Shaping a nanobody interface on a bacterial DUF4440 protein

The target is a bacterial protein containing a DUF4440 domain. Its binding site combines a helix bearing aromatic side chains, neighbouring strands, and loops rich in aspartate. The binder is a 120-residue nanobody, numbered sequentially along its chain rather than by an antibody scheme. All the structures and binding outcomes here are computed predictions, not measurements.

Target sequence: MNSSFEHALAHHLDTIRRKDIKAFCDTLIQDERLTLILPNGTLMQGYDAIAEFHQHWFADPDWSMTLEQLSTTQTAEMANALFSVVYDDLDPDGKPYRLRYFLSLTFVLEDEQWRLLLDQNTMLPDHSG

Starting nanobody: QVQLQESGGGLVQPGGSLRLSCAASGSNFENNYFGWYRQDPGKGRELVALILPLGNTQYAGSVKGRFTISRDNAKNTVYLEMSSLKPEDTAVYYCNALEPPKILRLRDFWGQGTQVTVSS

Backbone model:
């Protein structure tokens, strides 16, 4: 089994880029510990709710993300990666809009596999002002 | 455009029960995410319960086991069943809807709020 954090992180991000819901869900902790904080501050906890959210999100072809990795920190059983995100999308009228936020991803090593535990997003203030 | 109309608040003794209702109109109810939030004076709104389109739910730790959120797609109504009420549950309770299709741009819709008072 390939268990390096760097491989697990790259794989996780690739599933998001490809919008592959099954592969994405296989990278997650699949119990009540899984946590998602959305850019608008909505808190979701538990695998079932978070998987359902991503199924909706991945079904939308309009959005894309550009990620800049800012840091990683790793211990024996936990690791974190921090990114600056530019999120491009179309509103319902077809008009482009852009969001900017920090993305913090925390993984744990369990049963020799790195799996996502916490996905936290922090919306950045309007950069134009 | 989602419009939300709340009902069911009131005065109740500790240990009592209330059922809050949120009638939703003007949008595709089946695809909306719904939540109940509550607000103490001078503080921000706290998530109490969330229900997703397929029925998955989430609760604040302080209400787990006492509160139940549900949805009735046939009636376009979201409910919060509250039992074993405590004085600290006293707050204005708000129904919230999150309307797709742009989940990360999330359009929030809010009801007017309904007062729940648990008087010891």
């Amino acid at each position: 089994m390939n268990s390096s954090f760097e491989h697990a992180l790259a794989h996780h991000l690739d599933t998001i880029r490809r919008k592959d819901i099954k592969a994405f869900c296989d990278t997650l902790i699949q119990d009540e510990r899984l946590t998602l904080i959305l850019p608008n501050g909505t808190l979701m906890q538990g695998y079932d709710a978070i998987a359902e959210f991503h199924q909706h999100w991945f079904a939308d072809p309009d959005w894309s993300m550009t990620l800049e990795q800012l840091s990683t920190t790793q211990t024996a059983e936990m690791a974190n990666a921090l990114f600056s995100v530019v999120y491009d999308d179309l509103d319902p009228d077809g008009k482009p809009y852009r969001l900017r936020y920090f993305l913090s991803l925390t993984f744990v090593l369990e049963d020799e596999q790195w799996r996502l535990l916490l996905d936290q997003n922090t919306m950045l203030p309007d950069h134009s002002g | 455009q989602v419009q939300l109309q709340e009902s069911g608040g009131g005065l109740v003794q500790p240990g009592g029960s209330l059922r809050l209702s949120c009638a939703a109109s003007g949008s595709n109810f089946e695809n909306n995410y719904f939540g109940w939030y509550r607000q103490d004076p001078g503080k921000g709104r706290e998530l109490v319960a969330l229900i997703l389109p397929l029925g998955n739910t989430q609760y604040a730790g302080s209400v787990k086991g006492r509160f139940t959120i549900s949805r009735d797609n046939a009636k376009n109504t979201v409910y919060l069943e509250m039992s074993s009420l405590k004085p600290e549950d006293t707050a204005v309770y708000y129904c919230n809807a999150l309307e797709p299709p742009k989940i990360l741009r999330l359009r929030d819709f809010w009801g007017q709020g309904t007062q729940v008072t648990v008087s010891s």

At the start, the binder's Y33 in CDR1 rests on the target's M44 and F53. CDR2 lies along target residues L43 to Q45 and the helix around E52. CDR3 reaches the target's W57 and Y87 and the acidic patch of D60, D62 and D89. Each step changes the working design, meaning the best so far, and is judged against it.

Step 1 changes Y to H at position 33, in CDR1. Bearing this substitution, the binder is predicted to bind less strongly. The variant has no reliable pose, so its contacts are unknown. Histidine is smaller and more polar than tyrosine, and is plausibly a poorer partner for the target's greasy M44 and F53.

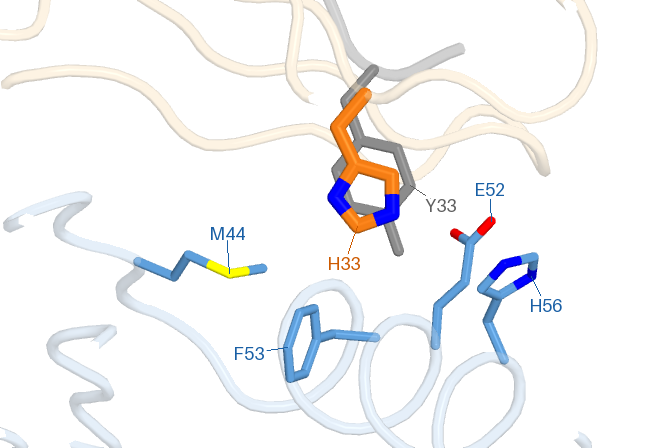
Y to H at position 33, with the old side chain in gray, the new one in orange, and target residues M44, E52, F53 and H56 in blue. Only one of the repeated predictions is pictured each time, with dashes for its possible hydrogen bonds; a bond that most other predictions lack is treated as absent in the text.

Step 2 changes Y to K at position 33. Per the model, this probably lowers affinity by a large margin. Again the binder cannot be placed with confidence. A flexible, charged chain replaces a broad ring, and the likely problem is putting that charge against the target's M44 and F53.

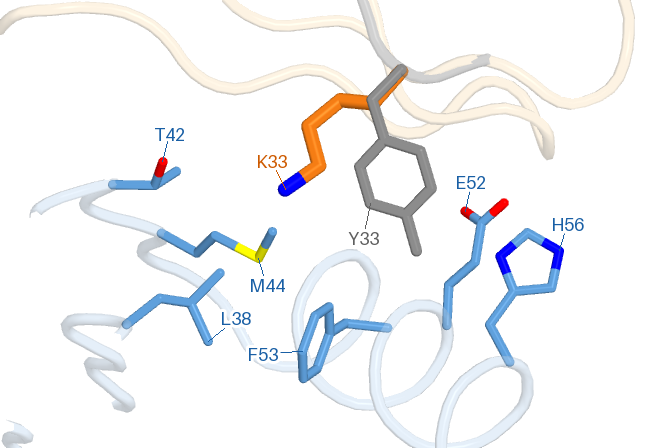
Y to K at position 33, laid onto the earlier design's pose, with target M44, E52, F53 and H56.

Step 3 changes Y to Q at position 33 and P to I at position 101, in CDR3. The binder's predicted grip is loosened. The original proline only grazes the target's D60, and there is no dependable pose to show what either new residue does. Losing the tyrosine ring fits the previous results, but removing a proline could also unsettle the loop.

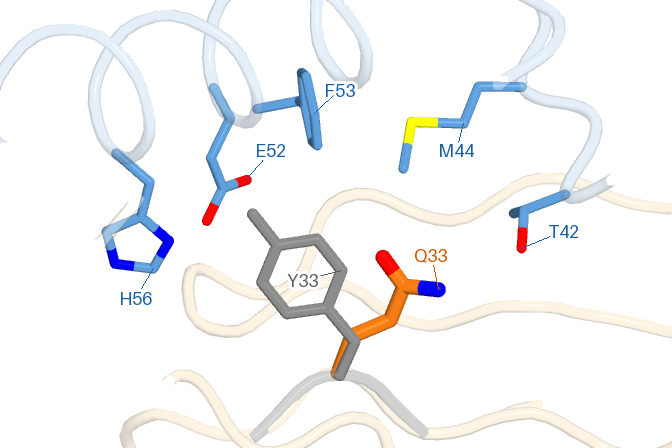
Y to Q at position 33, laid onto the earlier design's pose, with target M44, E52, F53 and H56.

Step 4 changes Y to Q at position 33, Q to H at position 58 in CDR2, and R to V at position 105 in CDR3. This form is predicted to grip the target far less tightly. The binder's Q58 hydrogen bonds to the backbone of target L43 and Q45, while its R105 forms a salt bridge with target D91 and leans on Y97. Valine cannot make that salt bridge, but with the pose uncertain and several changes at once, the blame cannot be divided. The starting sequence remains the working design.

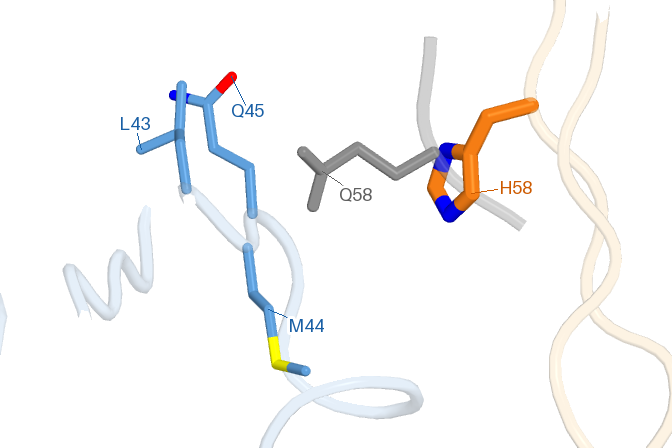
Q to H at position 58, with target L43, M44 and Q45.

Step 5 changes P to I at position 100, in CDR3. Predicted affinity increases relative to the working design. Neither residue makes steady contact with the target. Elsewhere, the binder's L52 gains contact with target M44 as Y33 loses it, and its K102 picks up target Y97. The effect may be indirect, with the loop settling differently once freed from a proline. I100 is carried forward.

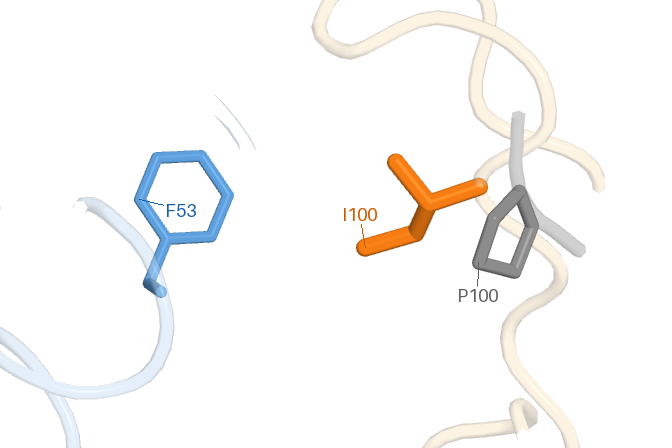
P to I at position 100, with target F53.

Step 6 changes L to Y at position 54 in CDR2 and I to Q at position 103 in CDR3. Together they sharply reduce predicted affinity. In the working design, L54 lies against the target's E52 and bonds to it through its own backbone, while I103 sits on the target's F53 and W57. No trustworthy pose emerges for the variant. A polar amide may suit those rings poorly, though the bulky tyrosine could also be responsible.

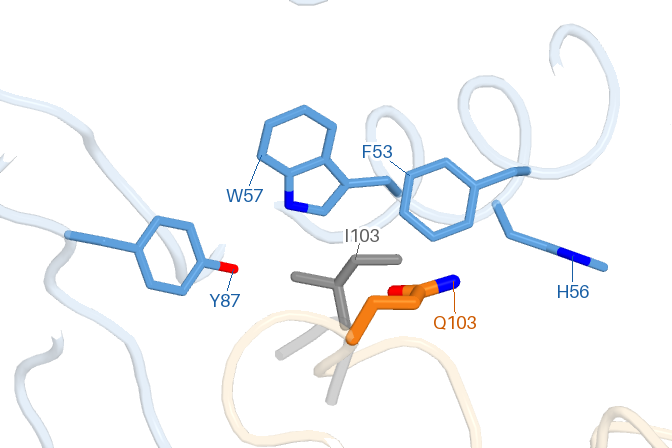
I to Q at position 103, with target F53, H56, W57 and Y87.

Step 7 changes L to G at position 54 and I to S at position 103. With these substitutions, the binder is expected to bind less strongly. Glycine keeps the backbone bond to target E52 but has no side chain to lay against it. Serine leaves the target's F53 and W57 and hydrogen bonds to Y97 instead. The binder's K102 also loses its salt bridges to target D60 and D89 and its bond to the L90 backbone, which suggests the disturbance spreads along CDR3.

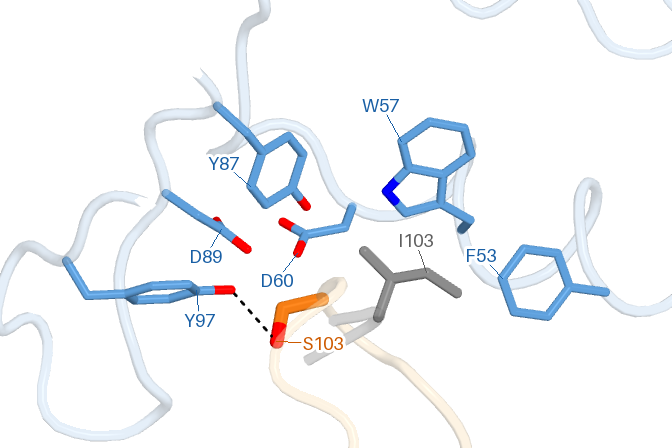
I to S at position 103, with target F53, W57, D60, D89 and Y97.

Step 8 changes L to G at position 54 and D to E at position 108, in CDR3. According to the model, the pair probably lowers affinity. Glycine again keeps only the backbone bond to target E52. The glutamate just brushes the target's N40 and T42, where aspartate had no steady contact. The lost leucine packing, or glycine's extra flexibility, is a reasonable suspect, although neither change is tested alone.

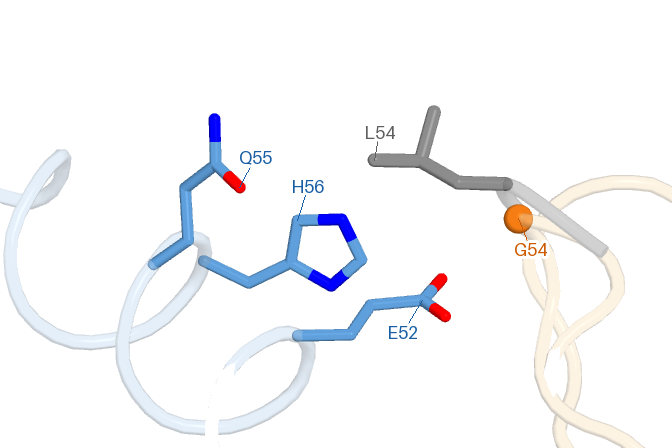
L to G at position 54, with target E52, Q55 and H56.

Step 9 changes Q to T at position 58. The modelled grip is thereby tightened a great deal. Threonine still lies against the target's M44 and Q45 and bonds to the Q45 backbone, though it gives up the bond to L43. The binder's L52 also gains contact with target F53. A short, branched side chain may hold the remaining bond with less loss of freedom and let CDR2 seat more snugly. T58 joins the working design.

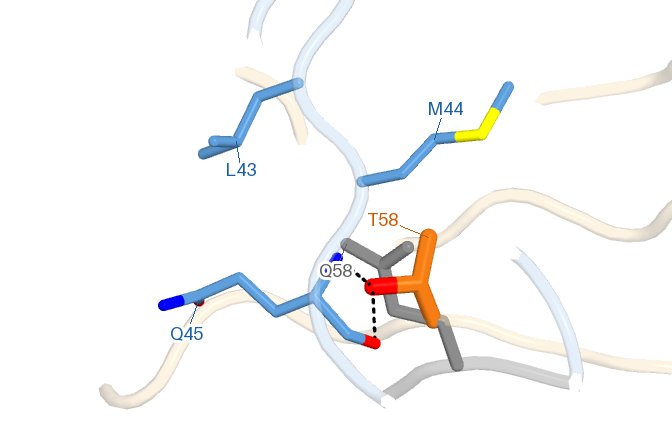
Q to T at position 58, with target L43, M44 and Q45.

Step 10 changes P to K at position 53 in CDR2 and L to M at position 104 in CDR3. This form is computed to grip more tightly. Proline rested on the target's H56, whereas lysine bonds to target E52 through its backbone, which has the NH that proline lacks. The binder's N56 adds a backbone bond to E52 too. At 104, leucine was touching the target's Y87, L99 and Y101, and the more flexible methionine lies among P39, W57 and Y87. Either change could account for the gain, and both are kept.

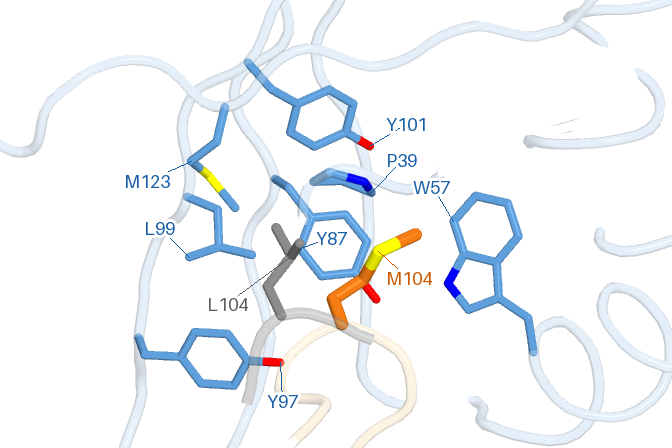
L to M at position 104, with target P39, W57, Y87, L99 and Y101.

Step 11 changes Y to M at position 33, I to Y at position 100, and M to V at position 104. Predicted affinity decreases. By now the binder's Y33 touches target M44, F53 and H56 and hydrogen bonds to H56, and methionine retains only M44. Tyrosine at 100 adds target F53 to the H56 contact that isoleucine has acquired. Valine at 104 trades target W57 for Y97 and L99. The new contacts apparently fail to repay what is lost.

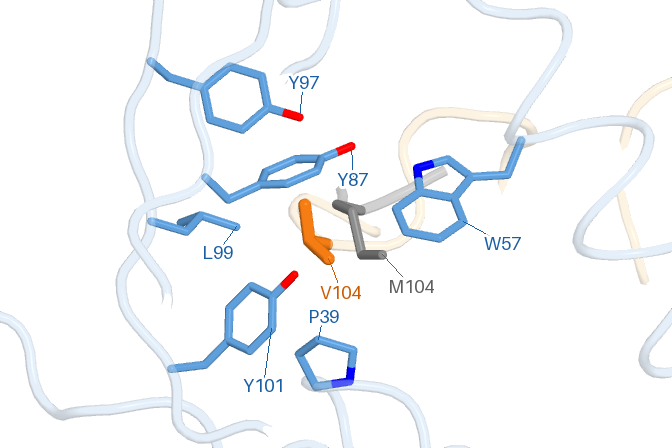
M to V at position 104, with target P39, W57, Y87, Y97 and L99.

Step 12 changes I to A at position 103. The substitution is about neutral for predicted affinity. Alanine loses the target's H56 but still touches F53 and W57, and the binder's K102 gains packing against target L90 and Y97. Bulk therefore seems dispensable here, provided a nonpolar group still meets the rings. The working design keeps I103.

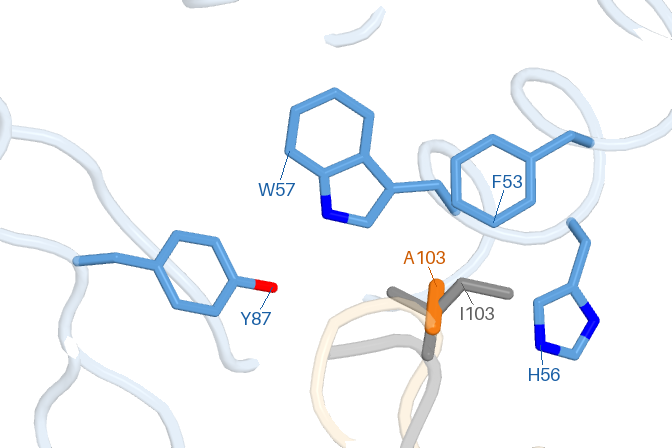
I to A at position 103, with target F53, H56 and W57.

Step 13 changes T to N at position 58 and I to S at position 103. Carrying both, the binder is predicted to bind much less strongly. Asparagine makes the same contacts as threonine with the target's M44 and Q45, so these reveal no fault at 58. Serine again abandons the aromatic cluster for target Y97, and the binder's K102 again loses its salt bridge to target D89. That recurrence casts suspicion on serine without clearing asparagine.

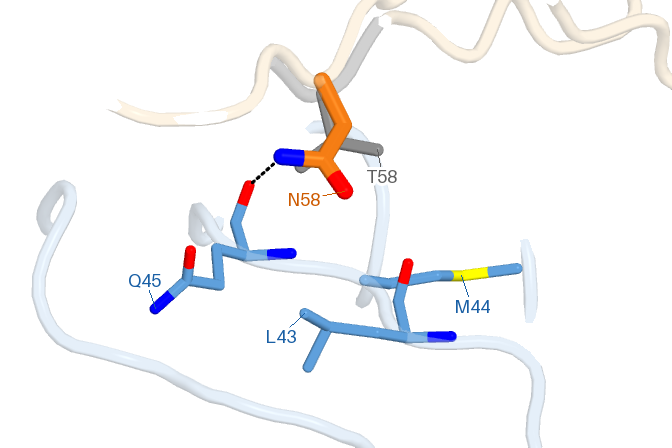
T to N at position 58, with target L43, M44 and Q45.

Step 14 changes K to L at position 102 and L to N at position 106, both in CDR3. The model suggests that affinity falls. Leucine at 102 still touches the target's D91 and P92, but cannot form lysine's salt bridges to D60, D62 and D89 or its bond to the L90 backbone. Position 106 only skims the target with either residue, so the missing positive charge is the likelier cause.

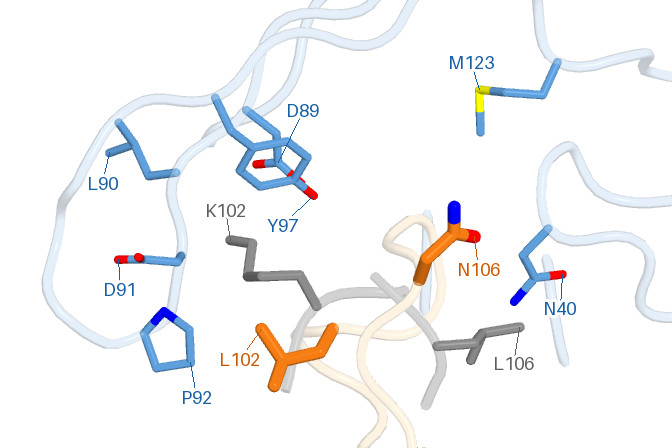
K to L at position 102 and L to N at position 106, with target N40, D89, L90, D91 and P92.

Step 15 changes K to A at position 53, L to P at position 106, and D to E at position 108. The predicted grip is tightened. Alanine preserves the backbone bond to target E52, so that bond needs no lysine side chain. Proline makes only glancing contact with the target's P92, and glutamate has no steady partner. Meanwhile the binder's K102 settles against target D60 and L90, its R107 reaches target P92, and its Y33 loses target M44 and F53. Proline may favor a useful loop shape, but no change is isolated, and all three go forward.

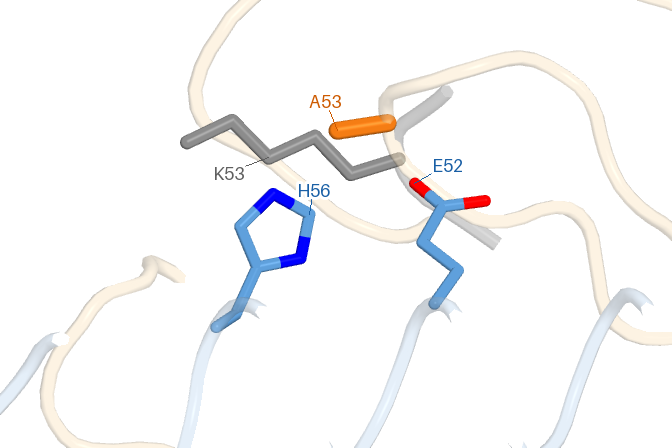
K to A at position 53, with target E52 and H56.

Step 16 changes P to L at position 101, I to E at position 103, and R to Y at position 105. This form is expected to grip far less tightly. The pose shifts, and the binder's Y33 loses its hold on target H56. Leucine makes no steady contact, while tyrosine keeps arginine's contact with target Y97 and adds L99. Glutamate stays on the aromatic cluster and even bonds to H56, but brings its negative charge close to the target's D60 and D89. Repulsion is a plausible contributor, compounded by losing a positive charge at 105.

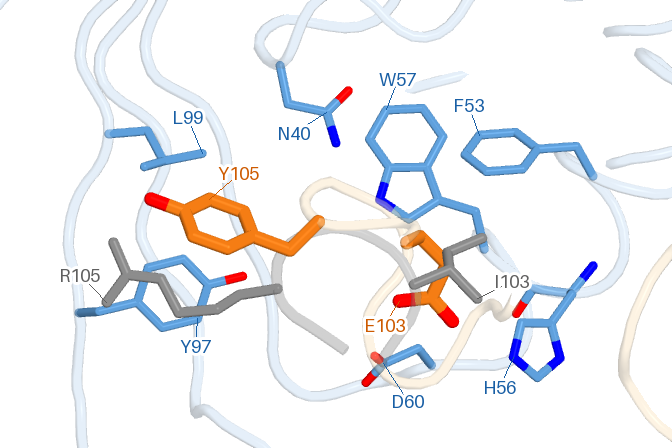
I to E at position 103 and R to Y at position 105, with target F53, H56, W57, D60, Y97 and L99.

Step 17 changes T to F at position 58. The substitution greatly reduces predicted affinity. Phenylalanine spreads across the target's L43, M44 and Q45, where threonine touched M44, but it cannot hydrogen bond to the Q45 backbone. Covering that polar strand edge with a bulky ring probably costs more than the added contact returns.

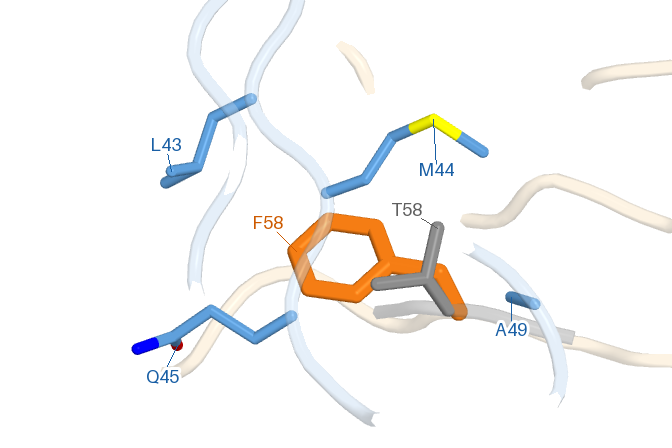
T to F at position 58, with target L43, M44 and Q45.

The best design overall is the one from step 15. It differs from the start by A53, T58, I100, M104, P106 and E108, has a confidently modelled interface, and is predicted to bind far better.

Final nanobody: QVQLQESGGGLVQPGGSLRLSCAASGSNFENNYFGWYRQDPGKGRELVALILALGNTTYAGSVKGRFTISRDNAKNTVYLEMSSLKPEDTAVYYCNALEIPKIMRPREFWGQGTQVTVSS

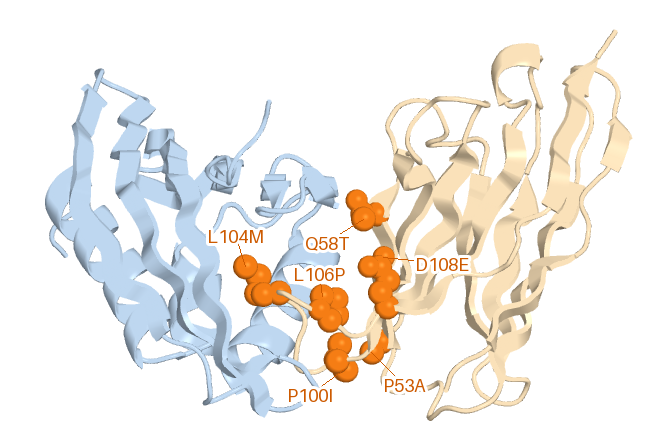
The whole final complex, with the target in pale blue, the binder in pale orange, and side chains that differ from the start as orange spheres.

Against this target, the predictions favor a small, hydrogen-bonding threonine at binder position 58, beside the target's Q45 backbone, and tyrosine at 33, which ends up bonded to target H56. The rest of CDR2 covers target M44 with L50 and L52, and holds target E52 through N56 and the backbones of 53 and 54, so a non-proline residue at 53 looks useful.

In CDR3, they favor lysine at 102 for the target's D60, D62 and D89, and a nonpolar residue at 103 for F53 and W57, where alanine does about as well as isoleucine. Methionine fits at 104 among target P39, W57 and Y87, and isoleucine beats proline at 100. The binder's R105 rests on target Y97, and its R107 pairs with target D93.

The clearest things to avoid are histidine or lysine at 33 and phenylalanine at 58. Glycine at 54, loss of the charge at 102, and polar or acidic residues at 103 also accompany weaker predicted binding, though only in combination with other changes.